# Residue replacements in a nanobody against YedF

The target was the sulfurtransferase-like selenium metabolism protein YedF from Anaerotalea alkaliphila.

Target sequence: MGTIIVINNEGFGQGDAELGRKLLGAFLRKLWVRQDKPEAIILYNGGVKIAARGSDILDAVKGLESAGVDILACGTCVEHFGLQDSMAGARISNMEEISNRMMTAEKVVTV

Starting nanobody, numbered sequentially along the chain: QVQLQESGGGLVQAGGSLRLSCAASGNTRNVLVYGWYRQAPGKEREFVAAIFRDDETLYADSVKGRFTISRDNAKNTVYLQMNSLKPEDTAVYYCASNPLRYWGQGTQVTVSS

This is the structural model for those sequences.
Amino acid sequence: MGTIIVINNEGFGQGDAELGRKLLGAFLRKLWVRQDKPEAIILYNGGVKIAARGSDILDAVKGLESAGVDILACGTCVEHFGLQDSMAGARISNMEEISNRMMTAEKVVTV
Amino acid sequence: QVQLQESGGGLVQAGGSLRLSCAASGNTRNVLVYGWYRQAPGKEREFVAAIFRDDETLYADSVKGRFTISRDNAKNTVYLQMNSLKPEDTAVYYCASNPLRYWGQGTQVTVSS
């Protein structure tokens, strides 16, 4: 299974931010119950915030991590938002690793 | 570690009801979701229902309106109330947790017409 999901904002879609956060949480919970999970989830820009303490959807992120989904957070992004000591649900990665994962995946889905 | 034990399966006539139970033990504090899955002979295991830590629920389309998942946190037990049973509901039913890491051994449900 070579599917990578890219999350580049703390919400699903453009528009209402509160609705976007709710939709992202719902999407991640749907991934919980699937037997065919993505190989990895990549977080960058505002997306890294969903894996930090205080995130409304941190439980969903941690559940996927515990199920074996490789969750990568952009290190530059984490540093930019001052989240180095707050990350709770992803491993810190870099653009070299992230770009390689995107370019070698069978399918990349940006949400 | 979480350990899961299903019970309540059996033989029932079409249109009837059964309630399945899943007793959870071990480190249940960290469980984020409980789910029921089923597998009929010769078919892939399929999702039936899930209940999340915040009591939100999710159902497969084939069981919506007929099955209800619930839990009793005091007993660390998850239930699947199965009403209006059909022969196509015949399967081994499995309880799973967080998310699909821990599985019970299954309980047989057989619906005869």

All structures and binding effects described here were predicted by computation, and none was measured.

## Trial 1: D54->I

The D54->I mutant was predicted to bind less avidly than the parent sequence, meaning the best design so far. D54, in CDR2, had formed a salt bridge with target R29, which isoleucine cannot do. The mutant had no reliable pose, suggesting that the starting arrangement relied on this charge pair.

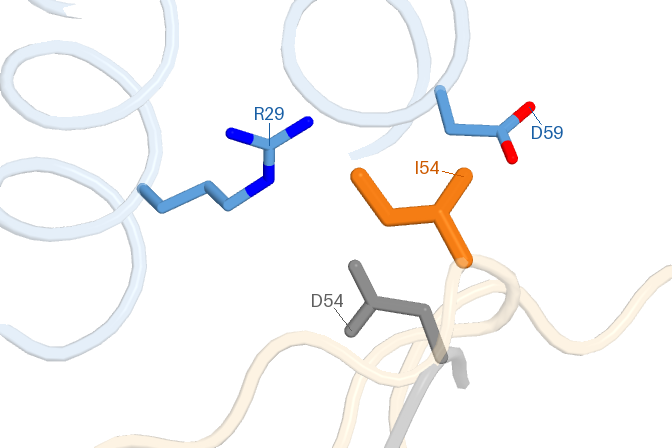
D54->I near target R29 and D59, with the old side chain gray, the new one orange and target residues blue. These views use one predicted model apiece and draw its polar contacts as dashes; the text follows the consensus of the predictions, so the two can differ.

## Trial 2: L32->I/V33->S/L100->V

The binder with L32->I/V33->S/L100->V was a weaker predicted hit than the parent sequence. L32 and V33 in CDR1 had rested against target W32, and L100 in CDR3 against target Q35. Smaller or reshaped side chains may have covered these surfaces less well, but no dependable pose emerged to show this.

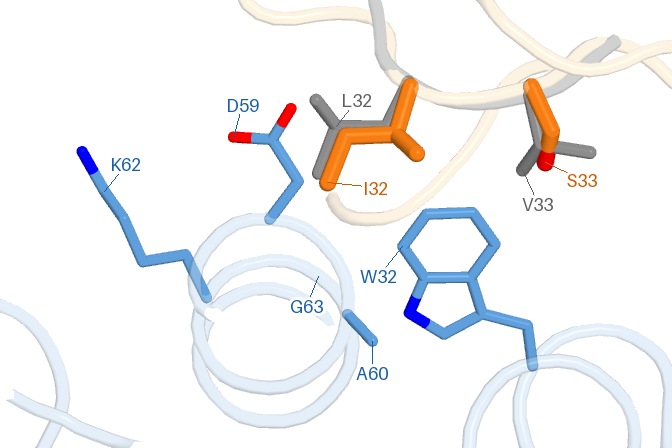
L32->I/V33->S overlaid on the parent pose, near target W32, D59 and K62.

## Trial 3: F52->M/N98->H

Basically, F52->M/N98->H pushed predicted binding downward. The F52 ring in CDR2 had lain against target R29 and W32, while N98 in CDR3 only grazed target S66. Methionine lacks a flat aromatic face, but with two replacements and an uncertain pose, the cause remained open.

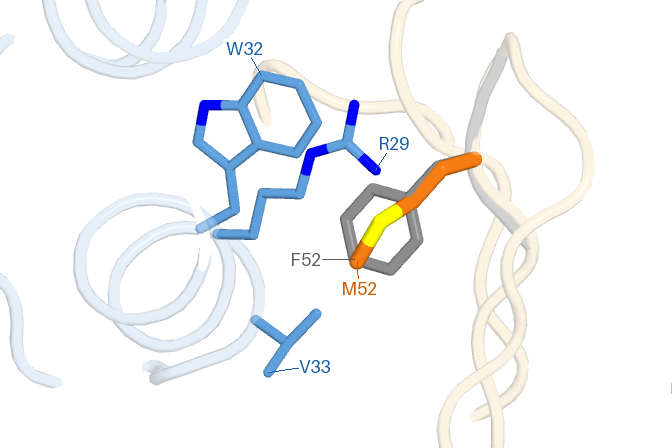
F52->M overlaid on the parent pose, near target R29, W32 and V33.

## Trial 4: L32->F/F52->P/D54->G/L58->W

The L32->F/F52->P/D54->G/L58->W mutant was expected to bind less avidly than the parent sequence. It gave up both the F52 ring and the D54 charge. Bulky rings replaced the leucines that had met target W32 (L32) and target K30 and V33 (L58). The complex could not be modelled with confidence.

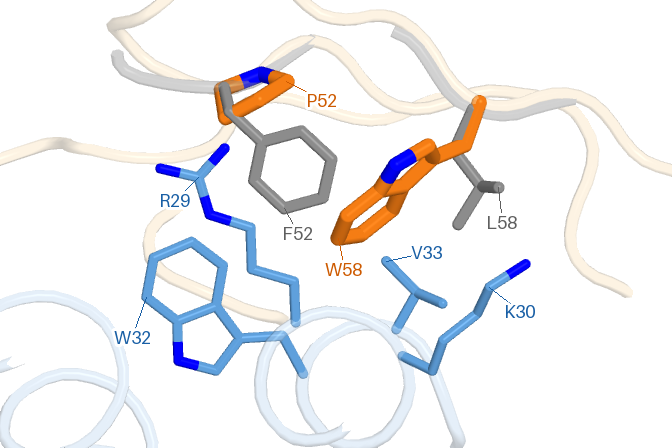
L58->W/F52->P overlaid on the parent pose, near target R29, K30 and W32.

## Trial 5: L32->V/L58->E/N98->D/P99->A

The binder with L32->V/L58->E/N98->D/P99->A was a far stronger predicted hit and became the parent sequence. Like the leucine before it, E58 in CDR2 touched target K30 and V33, but it also reached R29 and formed salt bridges with both basic residues. Binder residue 32 moved from target W32 to K62, D98 settled against S66, and A99 kept proline's contact with W32 but not with G63.

The pose shifted, bringing binder F47 and A50 onto target W32 and F52 onto A60. The D54 salt bridge was lost, as were hydrogen bonds from framework Y37 and R45 to target V33 and Q35. The new charge pairing plausibly helped, although the four replacements shared the credit.

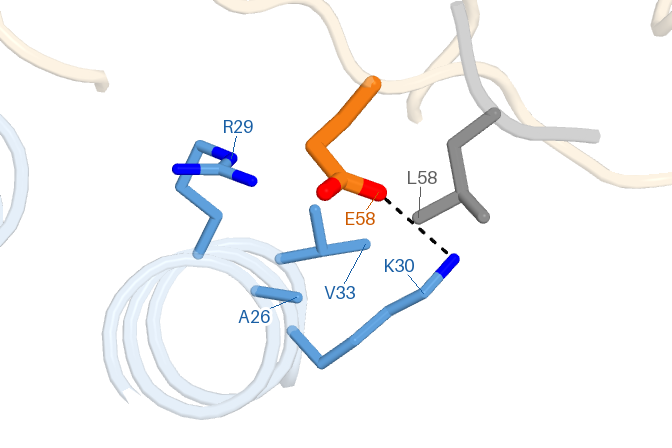
L58->E near target A26, R29, K30 and V33.

## Trial 6: F52->Q/R53->S/D54->E/D98->E

Basically, F52->Q/R53->S/D54->E/D98->E pushed predicted binding sharply downward. It removed the ring lying on target R29, W32 and A60, along with the arginine paired with target D59. It also lengthened the acids beside target D59 and S66. With no trustworthy pose, these effects could not be separated.

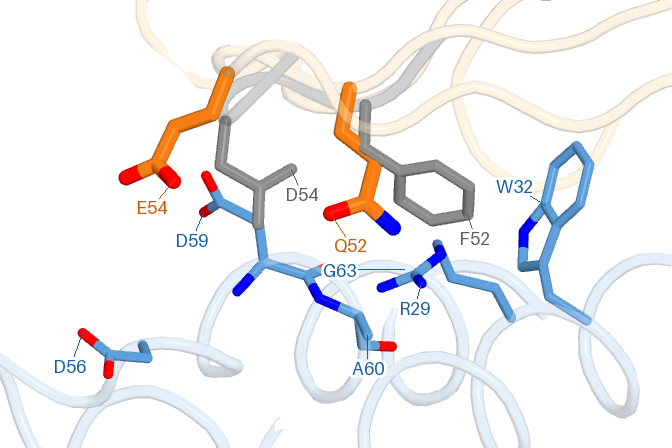
F52->Q/D54->E overlaid on the parent pose, near target R29, W32 and D59.

## Trial 7: R101->E

The R101->E mutant was predicted to bind more avidly and became the parent sequence. Neither side chain at this CDR3 position made lasting contact with the target. Elsewhere, binder L100 gained contact with target W32 as F47 lost it, and D54 no longer packed against target D59. The contacts did not explain the gain.

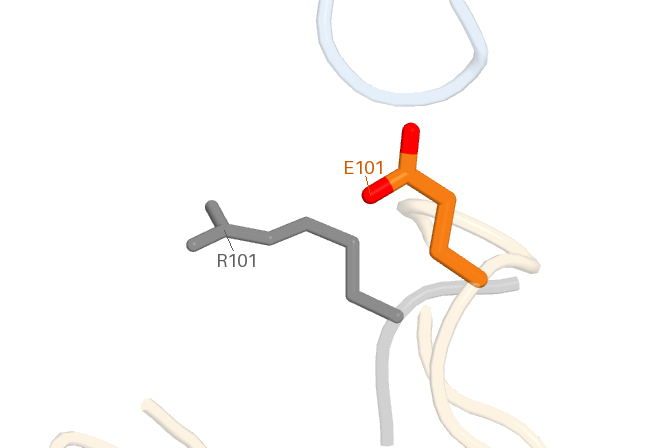
R101->E, with no target residue close enough to be drawn.

## Trial 8: F52->I/E58->D/D98->N

The binder with F52->I/E58->D/D98->N was a much weaker predicted hit than the parent sequence, and its placement was uncertain. It lost the ring against target R29 and W32, shortened the acid bridging R29 and K30, and neutralized the residue beside S66. Any of these could have contributed.

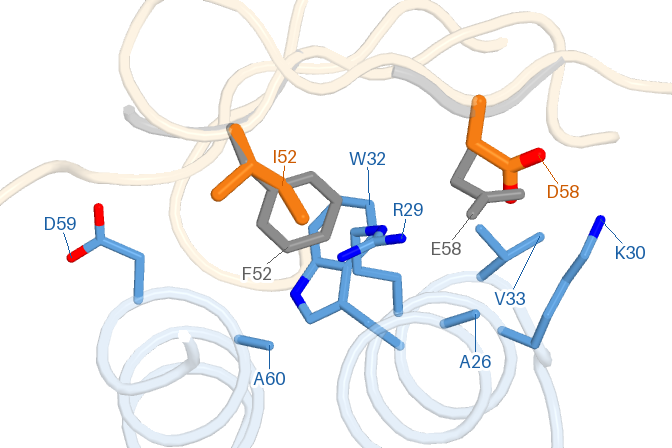
E58->D/F52->I overlaid on the parent pose, near target R29, K30 and W32.

## Trial 9: D54->Y/D55->G

Basically, D54->Y/D55->G pushed predicted binding upward, and both replacements were carried forward. Since the pose shift, D54 had sat close to the like charge of target D59. Y54 kept the backbone hydrogen bond to D59 and spread across target D56, L58 and D59, while position 55 stayed out of steady contact.

Binder R53 traded its salt bridge with D59 for a backbone hydrogen bond, and F52 gained contact with D59. Removing acids near an acidic patch probably helped.

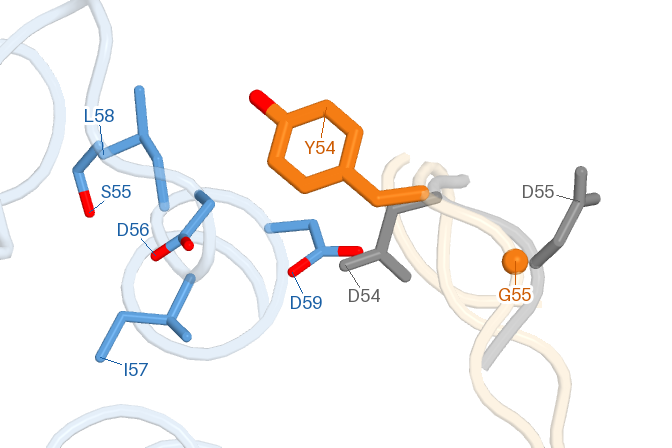
D54->Y/D55->G near target D56, L58 and D59.

## Trial 10: Y54->M/S97->N/D98->Q

The Y54->M/S97->N/D98->Q mutant was expected to bind more avidly and became the parent sequence. M54 retained the contacts with target D59 but not those with D56 and L58, so the tyrosine's broad coverage seemed dispensable.

In CDR3, N97 only brushed target W32, as serine had. Q98 kept a backbone hydrogen bond to W32 and touched G63 as well as S66, and A99 also reached S66. A closer CDR3 fit may have contributed, but no replacement was tested alone.

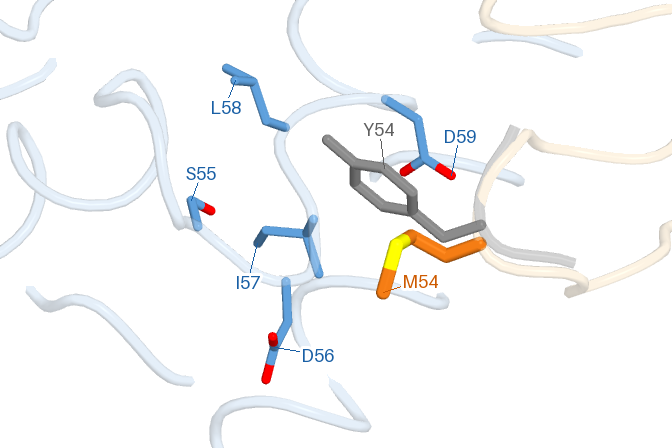
Y54->M near target D56, L58 and D59.

## Trial 11: V32->Y

The binder with V32->Y was predicted to be a hit comparable to the parent sequence, which was retained. Tyrosine met the same target residues as valine, D59 and K62. Binder Q98 gained packing against target W32, and R53 was no longer close to target K62. The ring apparently fitted without adding any net benefit.

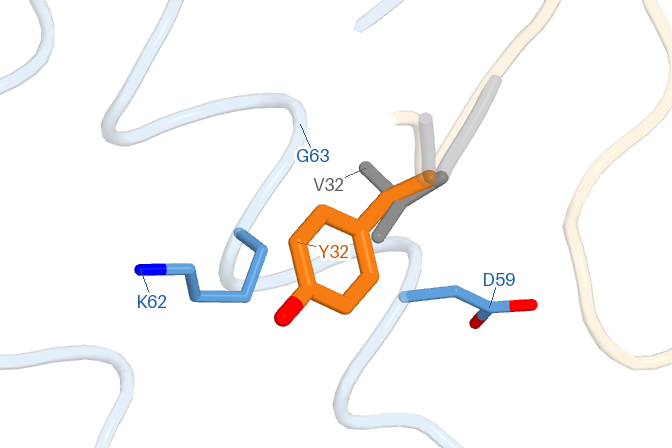
V32->Y near target D59, K62 and G63.

## Trial 12: A50->V/F52->Y/Q98->N

Basically, A50->V/F52->Y/Q98->N drove predicted binding steeply downward. It added bulk at position 50, which had skimmed target W32, put a hydroxyl on the F52 ring, and shortened the amide lying on target G63 and S66. No convincing pose showed which mattered.

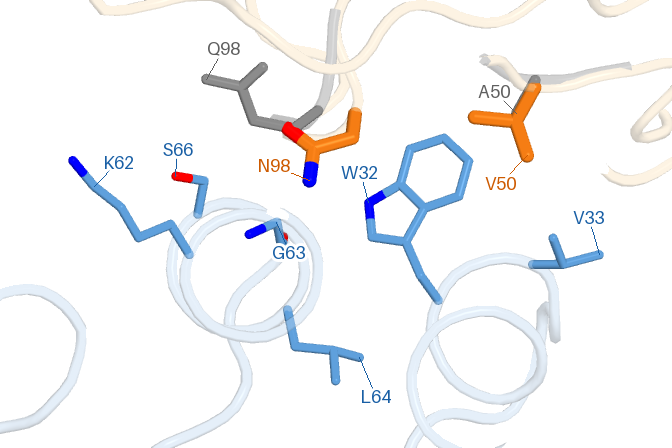
Q98->N/A50->V overlaid on the parent pose, near target W32, G63 and S66.

## Trial 13: F52->Y

The F52->Y mutant was predicted to bind far less avidly than the parent sequence, and it lacked a reliable pose. F52 had nestled among target R29, W32, D59 and A60. One added hydroxyl sufficed for the loss, suggesting a snug site with no room or partner for it. This replacement alone could have accounted for the previous result.

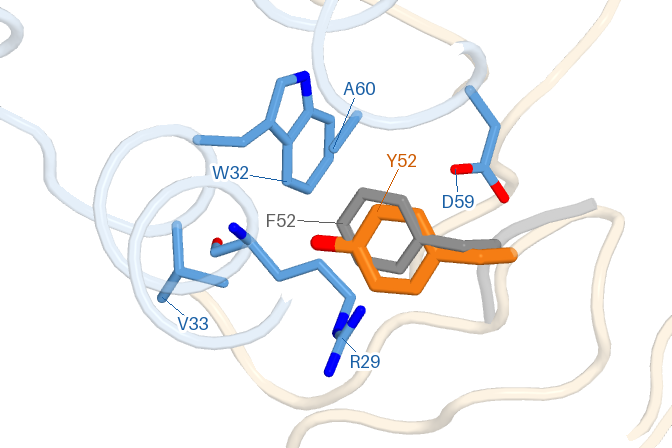
F52->Y overlaid on the parent pose, near target R29, W32, D59 and A60.

## Trial 14: V32->I/A50->Y/F52->W/N97->E

The binder with V32->I/A50->Y/F52->W/N97->E was a far weaker predicted hit than the parent sequence. Positions 50, 52 and 97 all bordered target W32 and all grew larger, as did position 32 beside target D59 and K62. Crowding was plausible, though the pose was too uncertain to confirm it.

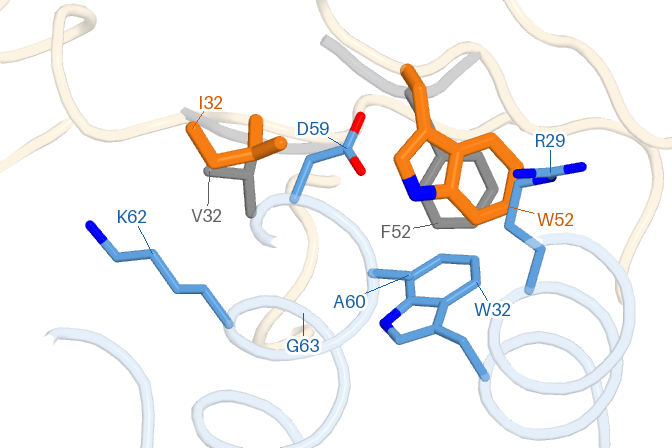
F52->W/V32->I overlaid on the parent pose, near target R29, W32 and K62.

## Trial 15: E58->D

Basically, E58->D pushed predicted binding far downward. Aspartate, one methylene shorter, still paired with target K30 and touched V33, but no longer reached R29. Binder Y37 lost contact with target W32, and F52 with D59 and A60. A regained salt bridge between binder R53 and target D59 did not compensate. Reach evidently mattered, since the charge was unchanged.

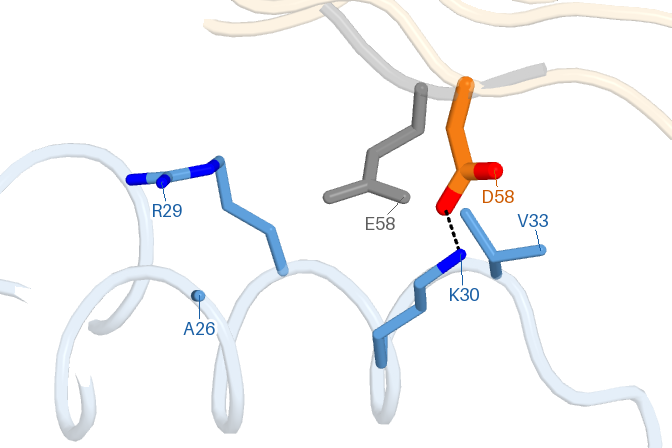
E58->D near target A26, R29, K30 and V33.

## Trial 16: V32->I/N97->D/L100->Y

The V32->I/N97->D/L100->Y mutant was expected to bind much less avidly than the parent sequence. It enlarged the residue against target D59 and K62, placed a charge at the edge of target W32, and exchanged the leucine on W32 for a larger ring. Without a credible pose, the loss could not be assigned.

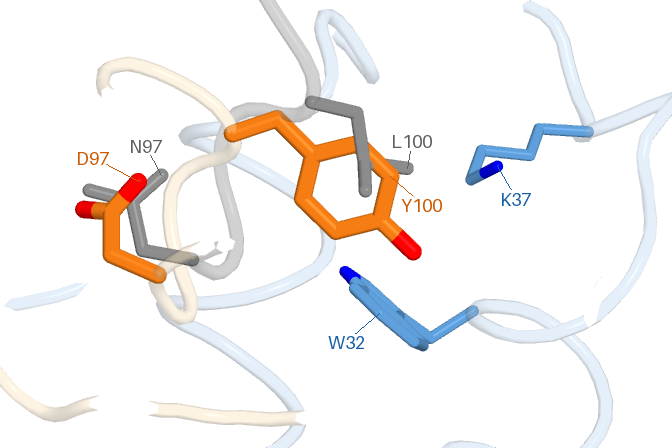
L100->Y/N97->D overlaid on the parent pose, near target W32 and K37.

## Trial 17: R53->K

The binder with R53->K was a comparable predicted hit, and the parent sequence was retained. Lysine preserved the backbone hydrogen bond to target D59 and avoided arginine's close approach to the like charge of target K62. That repulsion apparently cost little.

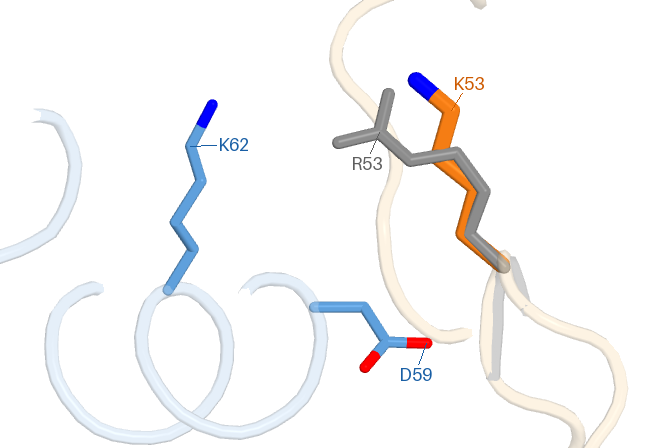
R53->K near target D59 and K62.

## The resulting design and the target's preferences

The best design came from trial 10 and combined L32->V/D54->M/D55->G/L58->E/S97->N/N98->Q/P99->A/R101->E. It was predicted to bind far better than the starting nanobody, with a confidently modelled interface.

Final sequence: QVQLQESGGGLVQAGGSLRLSCAASGNTRNVVVYGWYRQAPGKEREFVAAIFRMGETEYADSVKGRFTISRDNAKNTVYLQMNSLKPEDTAVYYCANQALEYWGQGTQVTVSS

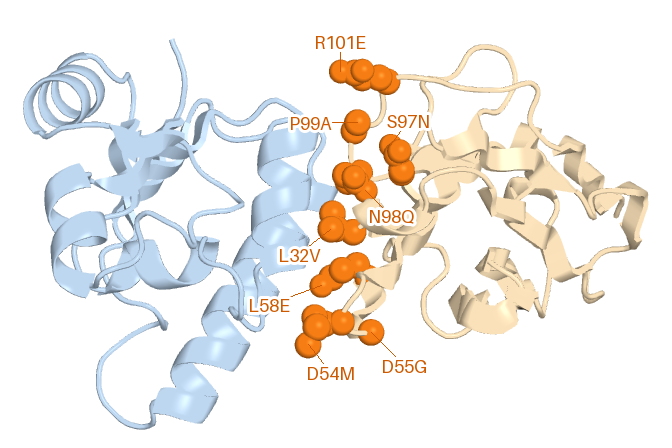
The final complex, with the target pale blue, the binder pale orange and side chains that differ from the start as orange spheres.

The predictions favored acids facing target R29 and K30. Binder E56 paired with R29, and position 58 needed glutamate's length to reach both. They also favored phenylalanine at 52, within a group including binder V33, Y37 and L100 that surrounded target W32. Every variant that replaced F52 fared worse, although only tyrosine was tested alone.

Beside target D59, the favored designs had a neutral residue at 54 and backbone hydrogen bonds from 53 and 54. Q98 and A99 covered the helix bearing target G63 and S66, and glutamate outperformed arginine at 101 without steady contact. Position 32 accepted valine or tyrosine, and 53 arginine or lysine.

The predictions argued most clearly against shortening E58 or adding a hydroxyl to F52 and, more tentatively, against bulkier residues at 50 and 100 beside target W32.